# Mutating a nanobody against a Pseudoalteromonas zinc-ribbon protein

A tryptophan in a loop of the target, surrounded by the binder's framework side chains, is the most distinctive residue of this site. The target is a zinc-ribbon domain containing protein from Pseudoalteromonas, and the binder is a nanobody. Every structure described here, like every gain, loss or unchanged result, is a computational estimate rather than a measurement.

Target sequence: MYLNHLRYGNKPISTNTSVTIEAIENAHWRYSRLKYFPNTVILADIKKQNYAIDPRALYVDIEEKCESCSKAFIFFAQEQQYWFEVLDFWVDSHCTRCFECRKHARYILTLRKRYDMLTSLANKTSSEKAQRKELANTLYCFGIIKNINKVKD

Starting nanobody: QVQLVESGGGMVQPGGSLRLSCAASGFTVSSYYMSWVRRAPGKGPEWVSTISRGNGDTDYADSVKGRFTISRDNAKNTLYLQMNSLKPEDTALYYCAKLGTMDDPSPPYWGQGTQVTVSS

Numbering runs sequentially along each chain, without an antibody scheme. The tryptophan is target W29, and it meets binder V37, P45, W47 and W110 from the framework, along with L99 from CDR3. Further along, CDR3 covers an aromatic patch formed by target W83, F84, F89 and W90, while CDR1 and CDR2 both reach target E67. Each step mutates the current lead, which at first is the starting nanobody.

Step 1. Y33→G + P108→N. In CDR1, Y33 hydrogen-bonds to target E67 and lies against E67 and T96; in CDR3, P108 rests on target W90 and D92. Computed binding goes down sharply. The variant cannot be placed reliably on the target, so its contacts are unknown. Losing the tyrosine's interactions and the proline's rigidity could both contribute.

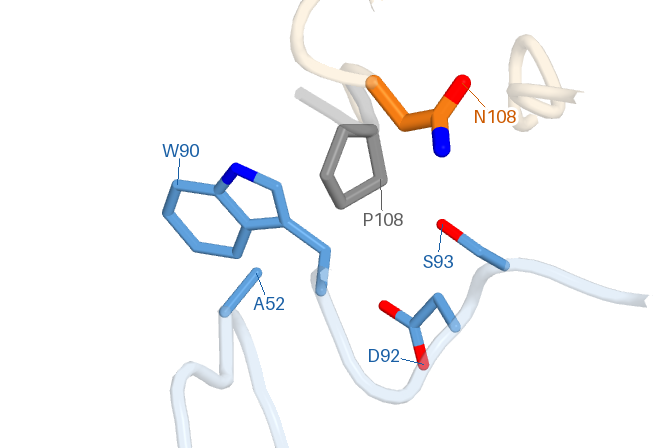
P108→N laid onto the earlier design's pose, with the old side chain gray, the new one orange, and target A52, W90, D92 and S93 blue. Throughout, dashed lines are the polar contacts of just the one model drawn; the discussion ignores those that don't recur across predictions.

Step 2. Y33→G + P107→G. The tyrosine beside target E67 and T96 is replaced along with a CDR3 proline that leans on target W90. The pair is disfavored by the calculation, and no dependable bound structure emerges. Glycine offers no side chain for packing and loosens the backbone, which may matter at either position.

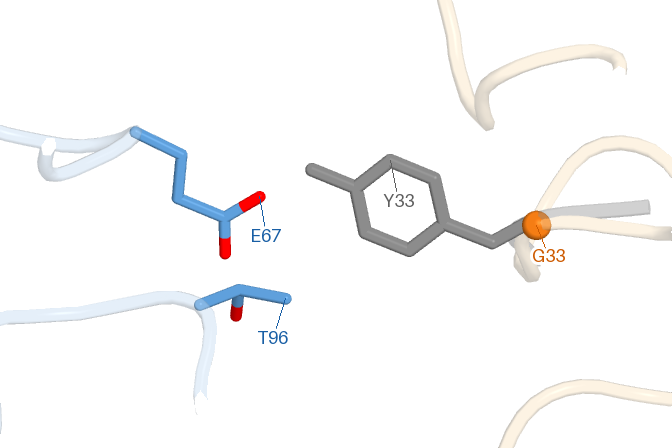
Y33→G beside target E67 and T96.

Step 3. L99→V + M102→L. Both residues belong to CDR3. L99 touches target W29, while M102 nestles among target W83, F84, F89, S93, H94 and C95 and shares a backbone hydrogen bond with H94. These mutations are predicted to impair binding severely, leaving the binding mode uncertain. Both preserve hydrophobic character, so shape may be the issue: valine is shorter than leucine, and branched leucine is less adaptable than methionine.

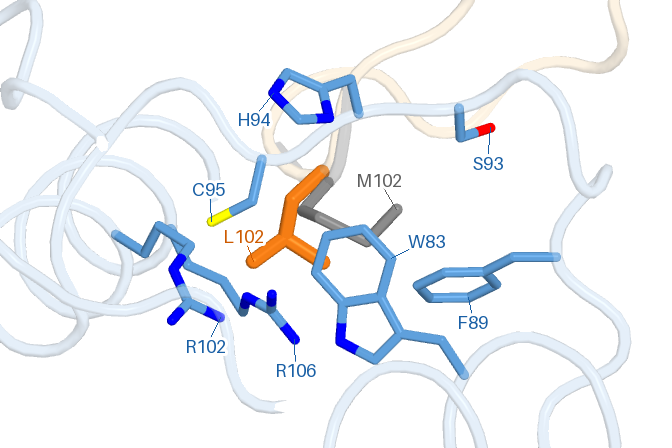
M102→L with target residues including W83, F89, S93, H94 and C95.

Step 4. Y33→D. This time the CDR1 tyrosine that bonds to target E67 and touches T96 changes alone. Computed binding goes down. There is no trustworthy model of the new contacts, but the loss belongs to this position. Aspartate probably gives up the ring's packing while bringing a negative charge toward the target's glutamate.

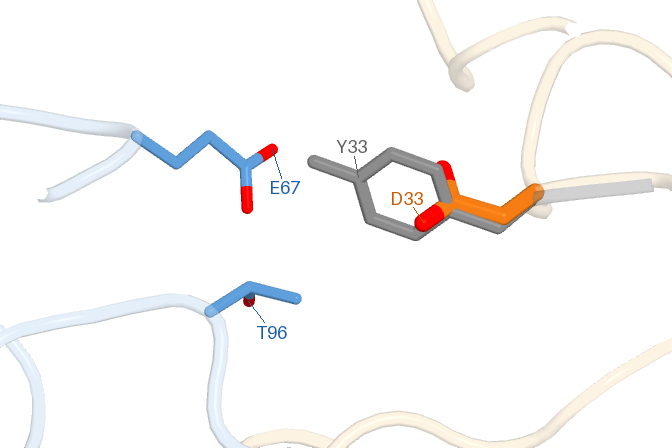
Y33→D laid onto the earlier design's pose, near target E67 and T96.

Step 5. D103→Y + P105→A. In CDR3, D103 forms a salt bridge with target R97 and also touches target A105, whereas binder P105 only grazes target F89. The calculation strongly disfavors the combination and settles on no clear complex. Removal of the charge pair is a plausible cause, although the proline could also help shape the loop.

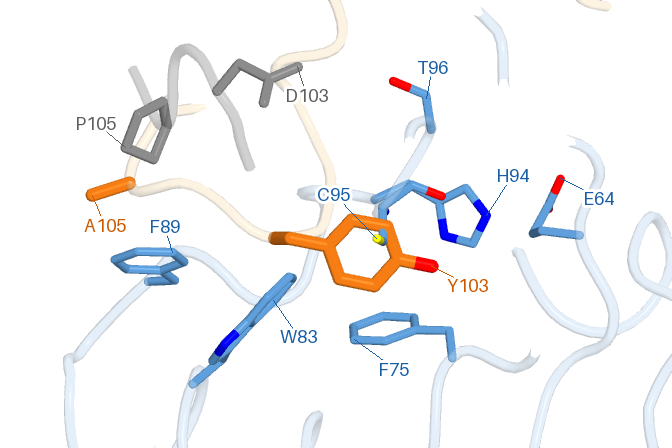
D103→Y + P105→A laid onto the earlier design's pose, with target residues including F75, W83, F89, H94 and T96.

Step 6. R53→N + D103→W. Binder R53, in CDR2, pairs with target E67 but also sits near the like charge of target R97, the partner of binder D103. Predicted binding falls steeply, and the new side chains cannot be located with confidence. Giving up the salt bridges presumably costs more than any relief of repulsion between the arginines.

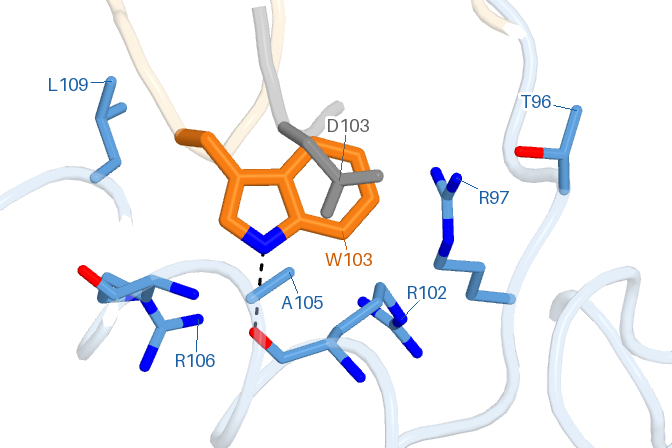
D103→W with target T96, R97, R102, A105, R106 and L109.

Step 7. Y33→S + L99→D. The CDR1 tyrosine contacts target E67 and T96, and the CDR3 leucine lies against target W29. The change is predicted to impair binding. Without a reliable structure, only general chemistry suggests why: serine lacks tyrosine's reach, and aspartate is costly to bury beside a tryptophan.

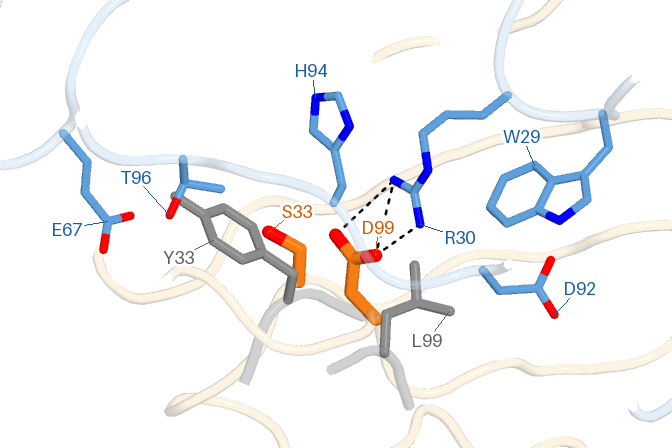
Y33→S + L99→D among target W29, R30, E67, D92, H94 and T96.

Step 8. S35→Y + P105→R. S35 in CDR1 has no consistent contact with the target, and P105 in CDR3 just brushes target F89. Computed binding goes up, and this variant becomes the current lead. Y35 now presses against target W29 and hydrogen-bonds to target R30, while R105 lies against target F89. The larger side chains seem to reach unused surface, though their separate contributions are unknown. The gain comes despite binder Y33 losing contact with target T96 and binder M102 losing its backbone bond to target H94.

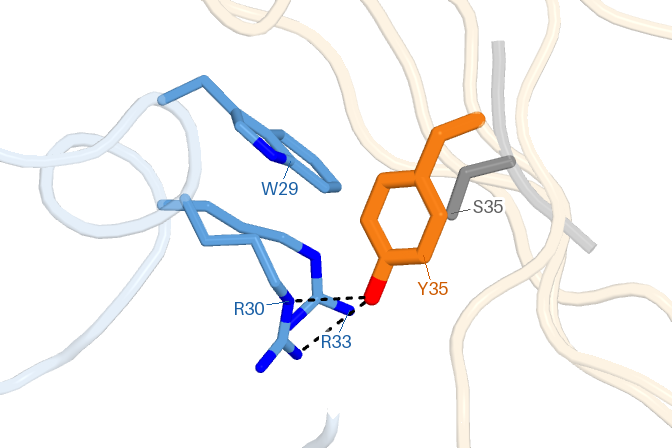
S35→Y with target W29, R30 and R33.

Step 9. D59→F + G100→V. D59 in CDR2 lightly touches target R33, and G100 in CDR3 makes backbone hydrogen bonds with target D92 and H94. This pair is heavily disfavored by the calculation, with no well-defined docking. Such a close approach of backbones may leave no room for valine, and removing an acid near the target's arginine could add to the cost.

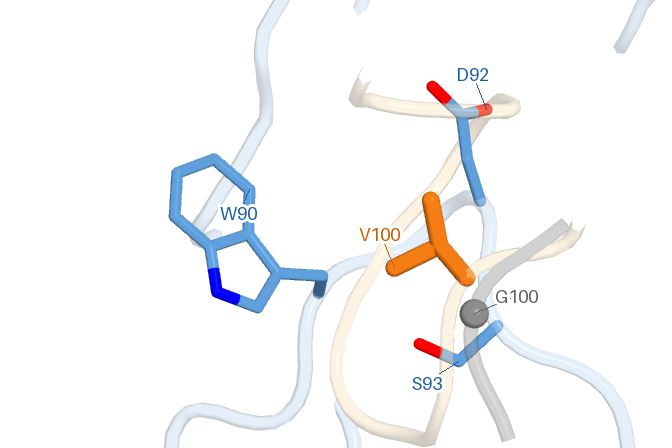
G100→V laid onto the earlier design's pose, with target W90, D92 and S93.

Step 10. T50→W + M102→Y. T50 in CDR2 touches and hydrogen-bonds to target R33; M102 in the current lead contacts target W83, F84, F89 and S93. Computed binding declines. W50 still lies against R33 but makes no hydrogen bond, and Y102 retains only F89. A rigid ring apparently fits the aromatic patch less well than flexible methionine, although either mutation could account for the decline.

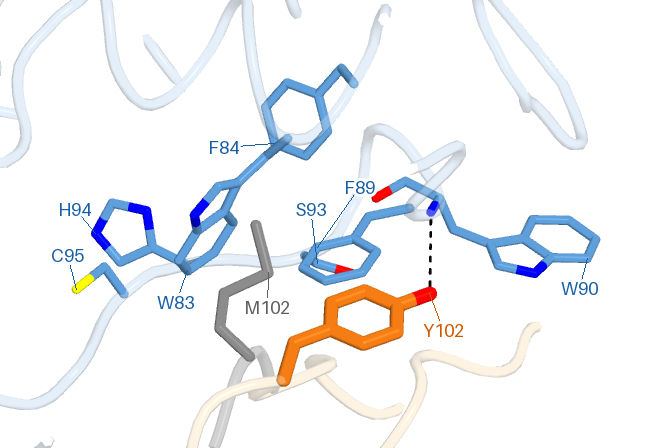
M102→Y with target residues including W83, F84, F89, W90 and S93.

Step 11. R53→L + G100→Y. The CDR2 arginine forms a salt bridge with target E67, and the CDR3 glycine bonds to the backbone of target D92 and H94. The mutations are predicted to impair binding greatly, and the complex is too uncertain to inspect. Leucine cannot replace the charge pair, and tyrosine, like valine before it, may crowd the adjoining backbones.

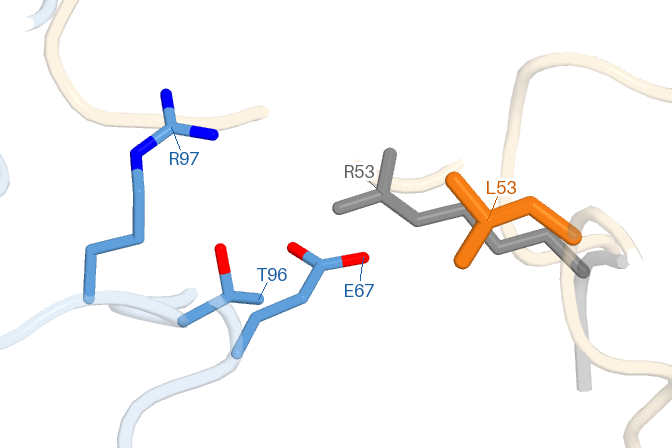
R53→L near target E67, T96 and R97.

Step 12. T101→H. This CDR3 threonine makes only glancing contact with target S93 and H94. The mutation is favored by the calculation and joins the current lead. Histidine itself merely skims target S93, H94 and T96, so its own contacts do not explain the gain. Next door, however, binder M102 reaches target F75 and recovers its backbone bond with H94, which suggests an indirect effect on how the loop sits.

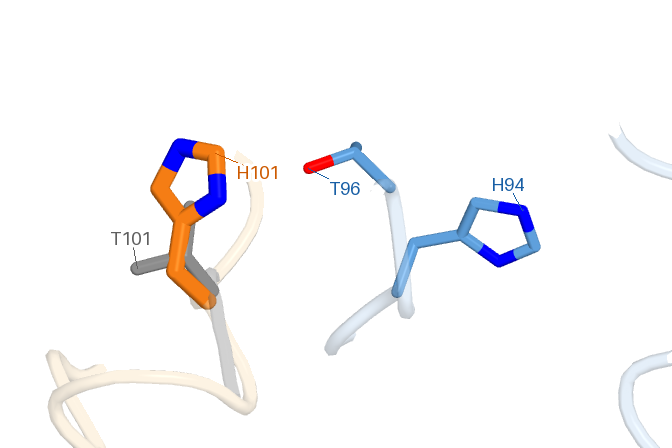
T101→H beside target H94 and T96.

Step 13. Y35→E + M102→S. In the current lead, Y35 rests on target W29, and M102 contacts target F75, W83, F84, F89 and the stretch from S93 to C95, with a backbone bond to H94. Computed binding drops a long way, and no convincing arrangement is found. Glutamate and serine are probably poor substitutes where nonpolar surface meets the target's aromatic rings.

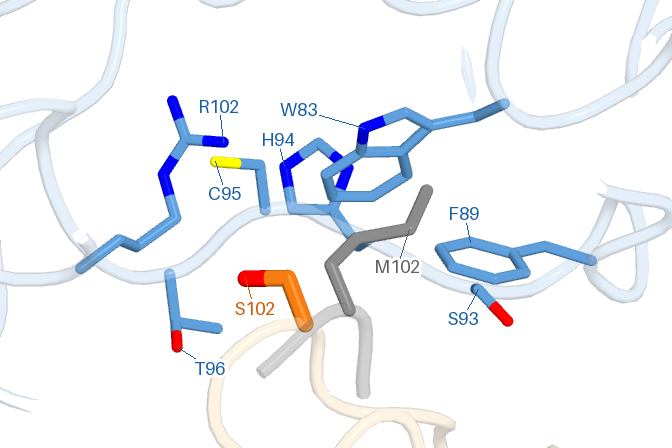
M102→S with target residues including W83, F89, S93, H94 and C95.

Step 14. L99→I. The CDR3 leucine now touches target W29, R30 and D92. Predicted binding is essentially unchanged, so the current lead keeps leucine. Isoleucine holds on to W29 and D92 but not R30. Hydrogen bonds shift elsewhere: binder Y33 and G100 lose theirs, while binder R39, W47 and R105 gain bonds to the backbone of target I53, W29 and L87, respectively. These exchanges may roughly cancel.

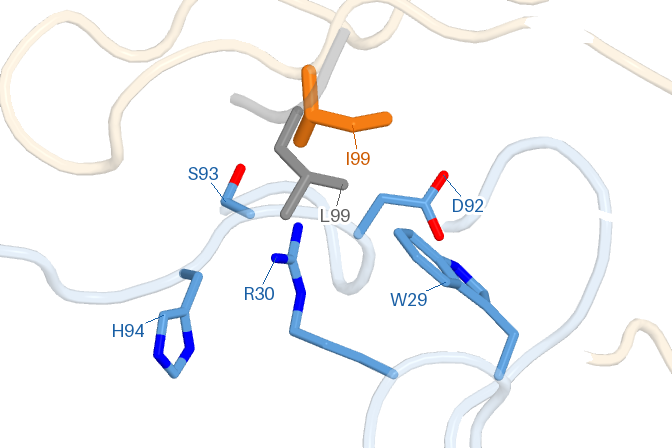
L99→I among target W29, R30, D92, S93 and H94.

Step 15. T50→E + P107→R. T50 in CDR2 hydrogen-bonds to target R33, and P107 in CDR3 sits against target W90. Together the mutations are predicted to improve binding, and both enter the current lead. E50 forms a salt bridge with R33, as binder D59 now does too, and R107 maintains the contact with W90. Binder R53 also gains a hydrogen bond to target T96, and binder L99 reaches target S93. Better charge matching around R33 is a likely reason, but neither mutation is tested alone.

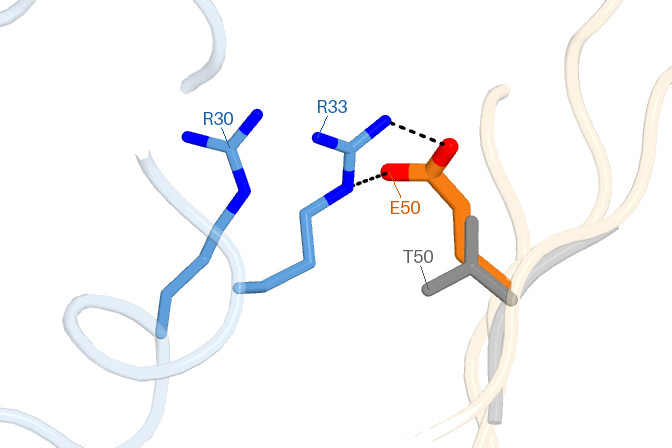
T50→E with target R30 and R33.

Step 16. Y35→A + L99→W. Y35 in CDR1 lies against target W29 and R30 and hydrogen-bonds to the latter; L99 in CDR3 touches both, plus target D92, S93 and H94. The calculation disfavors this variant by a wide margin. A35 has no lasting contact, while W99 keeps the leucine's partners except H94. Binder D103 and W110 lose their hydrogen bonds to target T96 and D92. Extra bulk at position 99 apparently cannot replace the tyrosine and may displace other parts of the interface.

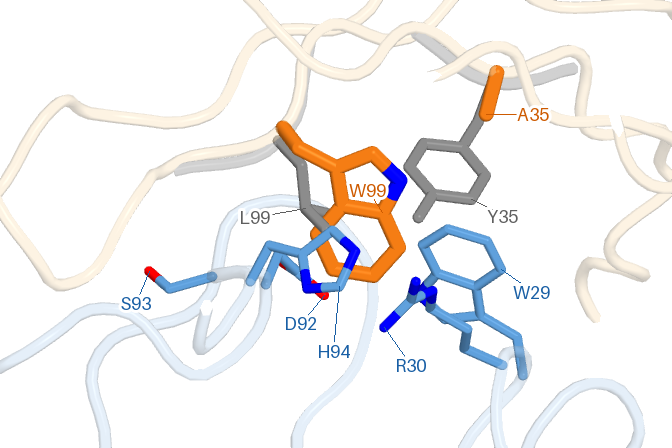
Y35→A + L99→W with target W29, R30, D92, S93 and H94.

Step 17. R53→Y + L99→R. R53 in CDR2 pairs with target E67 and hydrogen-bonds to target T96, while L99 spans target W29, R30 and D92 through H94. Computed binding goes down markedly. Y53 only rests against E67, and R99 leaves the leucine's partners to form its own salt bridge with that glutamate. Binder Y33 loses its hold on target E67 and H94. The new charge pair seems a poor trade for the lost packing and polar contacts.

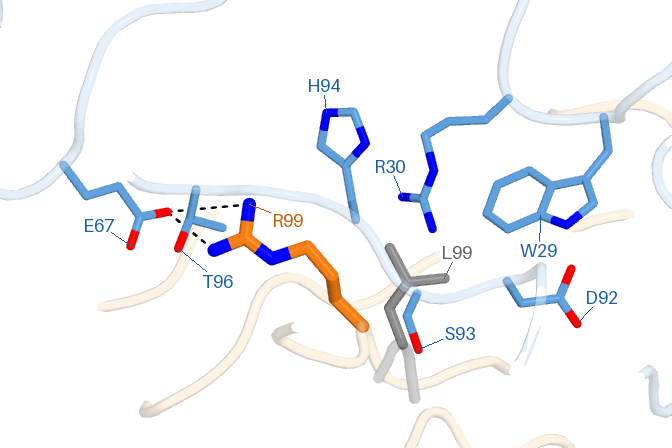
L99→R with target residues including W29, R30, E67, D92 and H94.

The best design overall is the lead from step 15, carrying S35→Y + T50→E + T101→H + P105→R + P107→R. It is predicted to bind far better than the starting nanobody, and its interface is modelled with confidence.

Final nanobody: QVQLVESGGGMVQPGGSLRLSCAASGFTVSSYYMYWVRRAPGKGPEWVSEISRGNGDTDYADSVKGRFTISRDNAKNTLYLQMNSLKPEDTALYYCAKLGHMDDRSRPYWGQGTQVTVSS

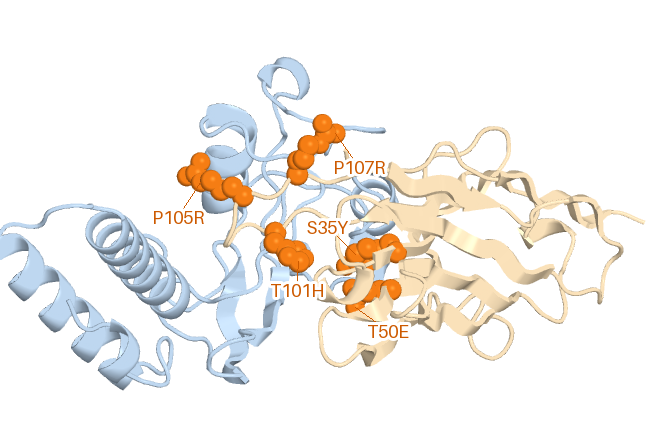
The whole final complex, with the target pale blue, the binder pale orange and the side chains that differ from the start as orange spheres.

The predictions favor a binder that covers both aromatic regions of this target. Around target W29, that means the framework's V37, P45, W47 and W110, which are never varied, together with tyrosine at binder position 35 and leucine or isoleucine at 99. Against target W83, F84 and F89, it means a flexible methionine at 102, preceded by glycine at 100 for backbone pairing and histidine at 101. Arginines at binder positions 105 and 107 are accommodated against target F89 and W90, with binder P108 alongside.

The favored polar contacts match the target's charges: binder E50 and D59 face target R33, binder D103 faces target R97, binder Y33 and R53 engage target E67, and binder R39 pairs with target D54.

The calculations argue against variants that strip the ring from binder position 33 or 35, put a charge or a large ring at 99, add a side chain at 100, replace M102, or remove the charge at 53 or 103. Most of these warnings rest on paired mutations, so they apply more firmly to the combinations than to any one residue.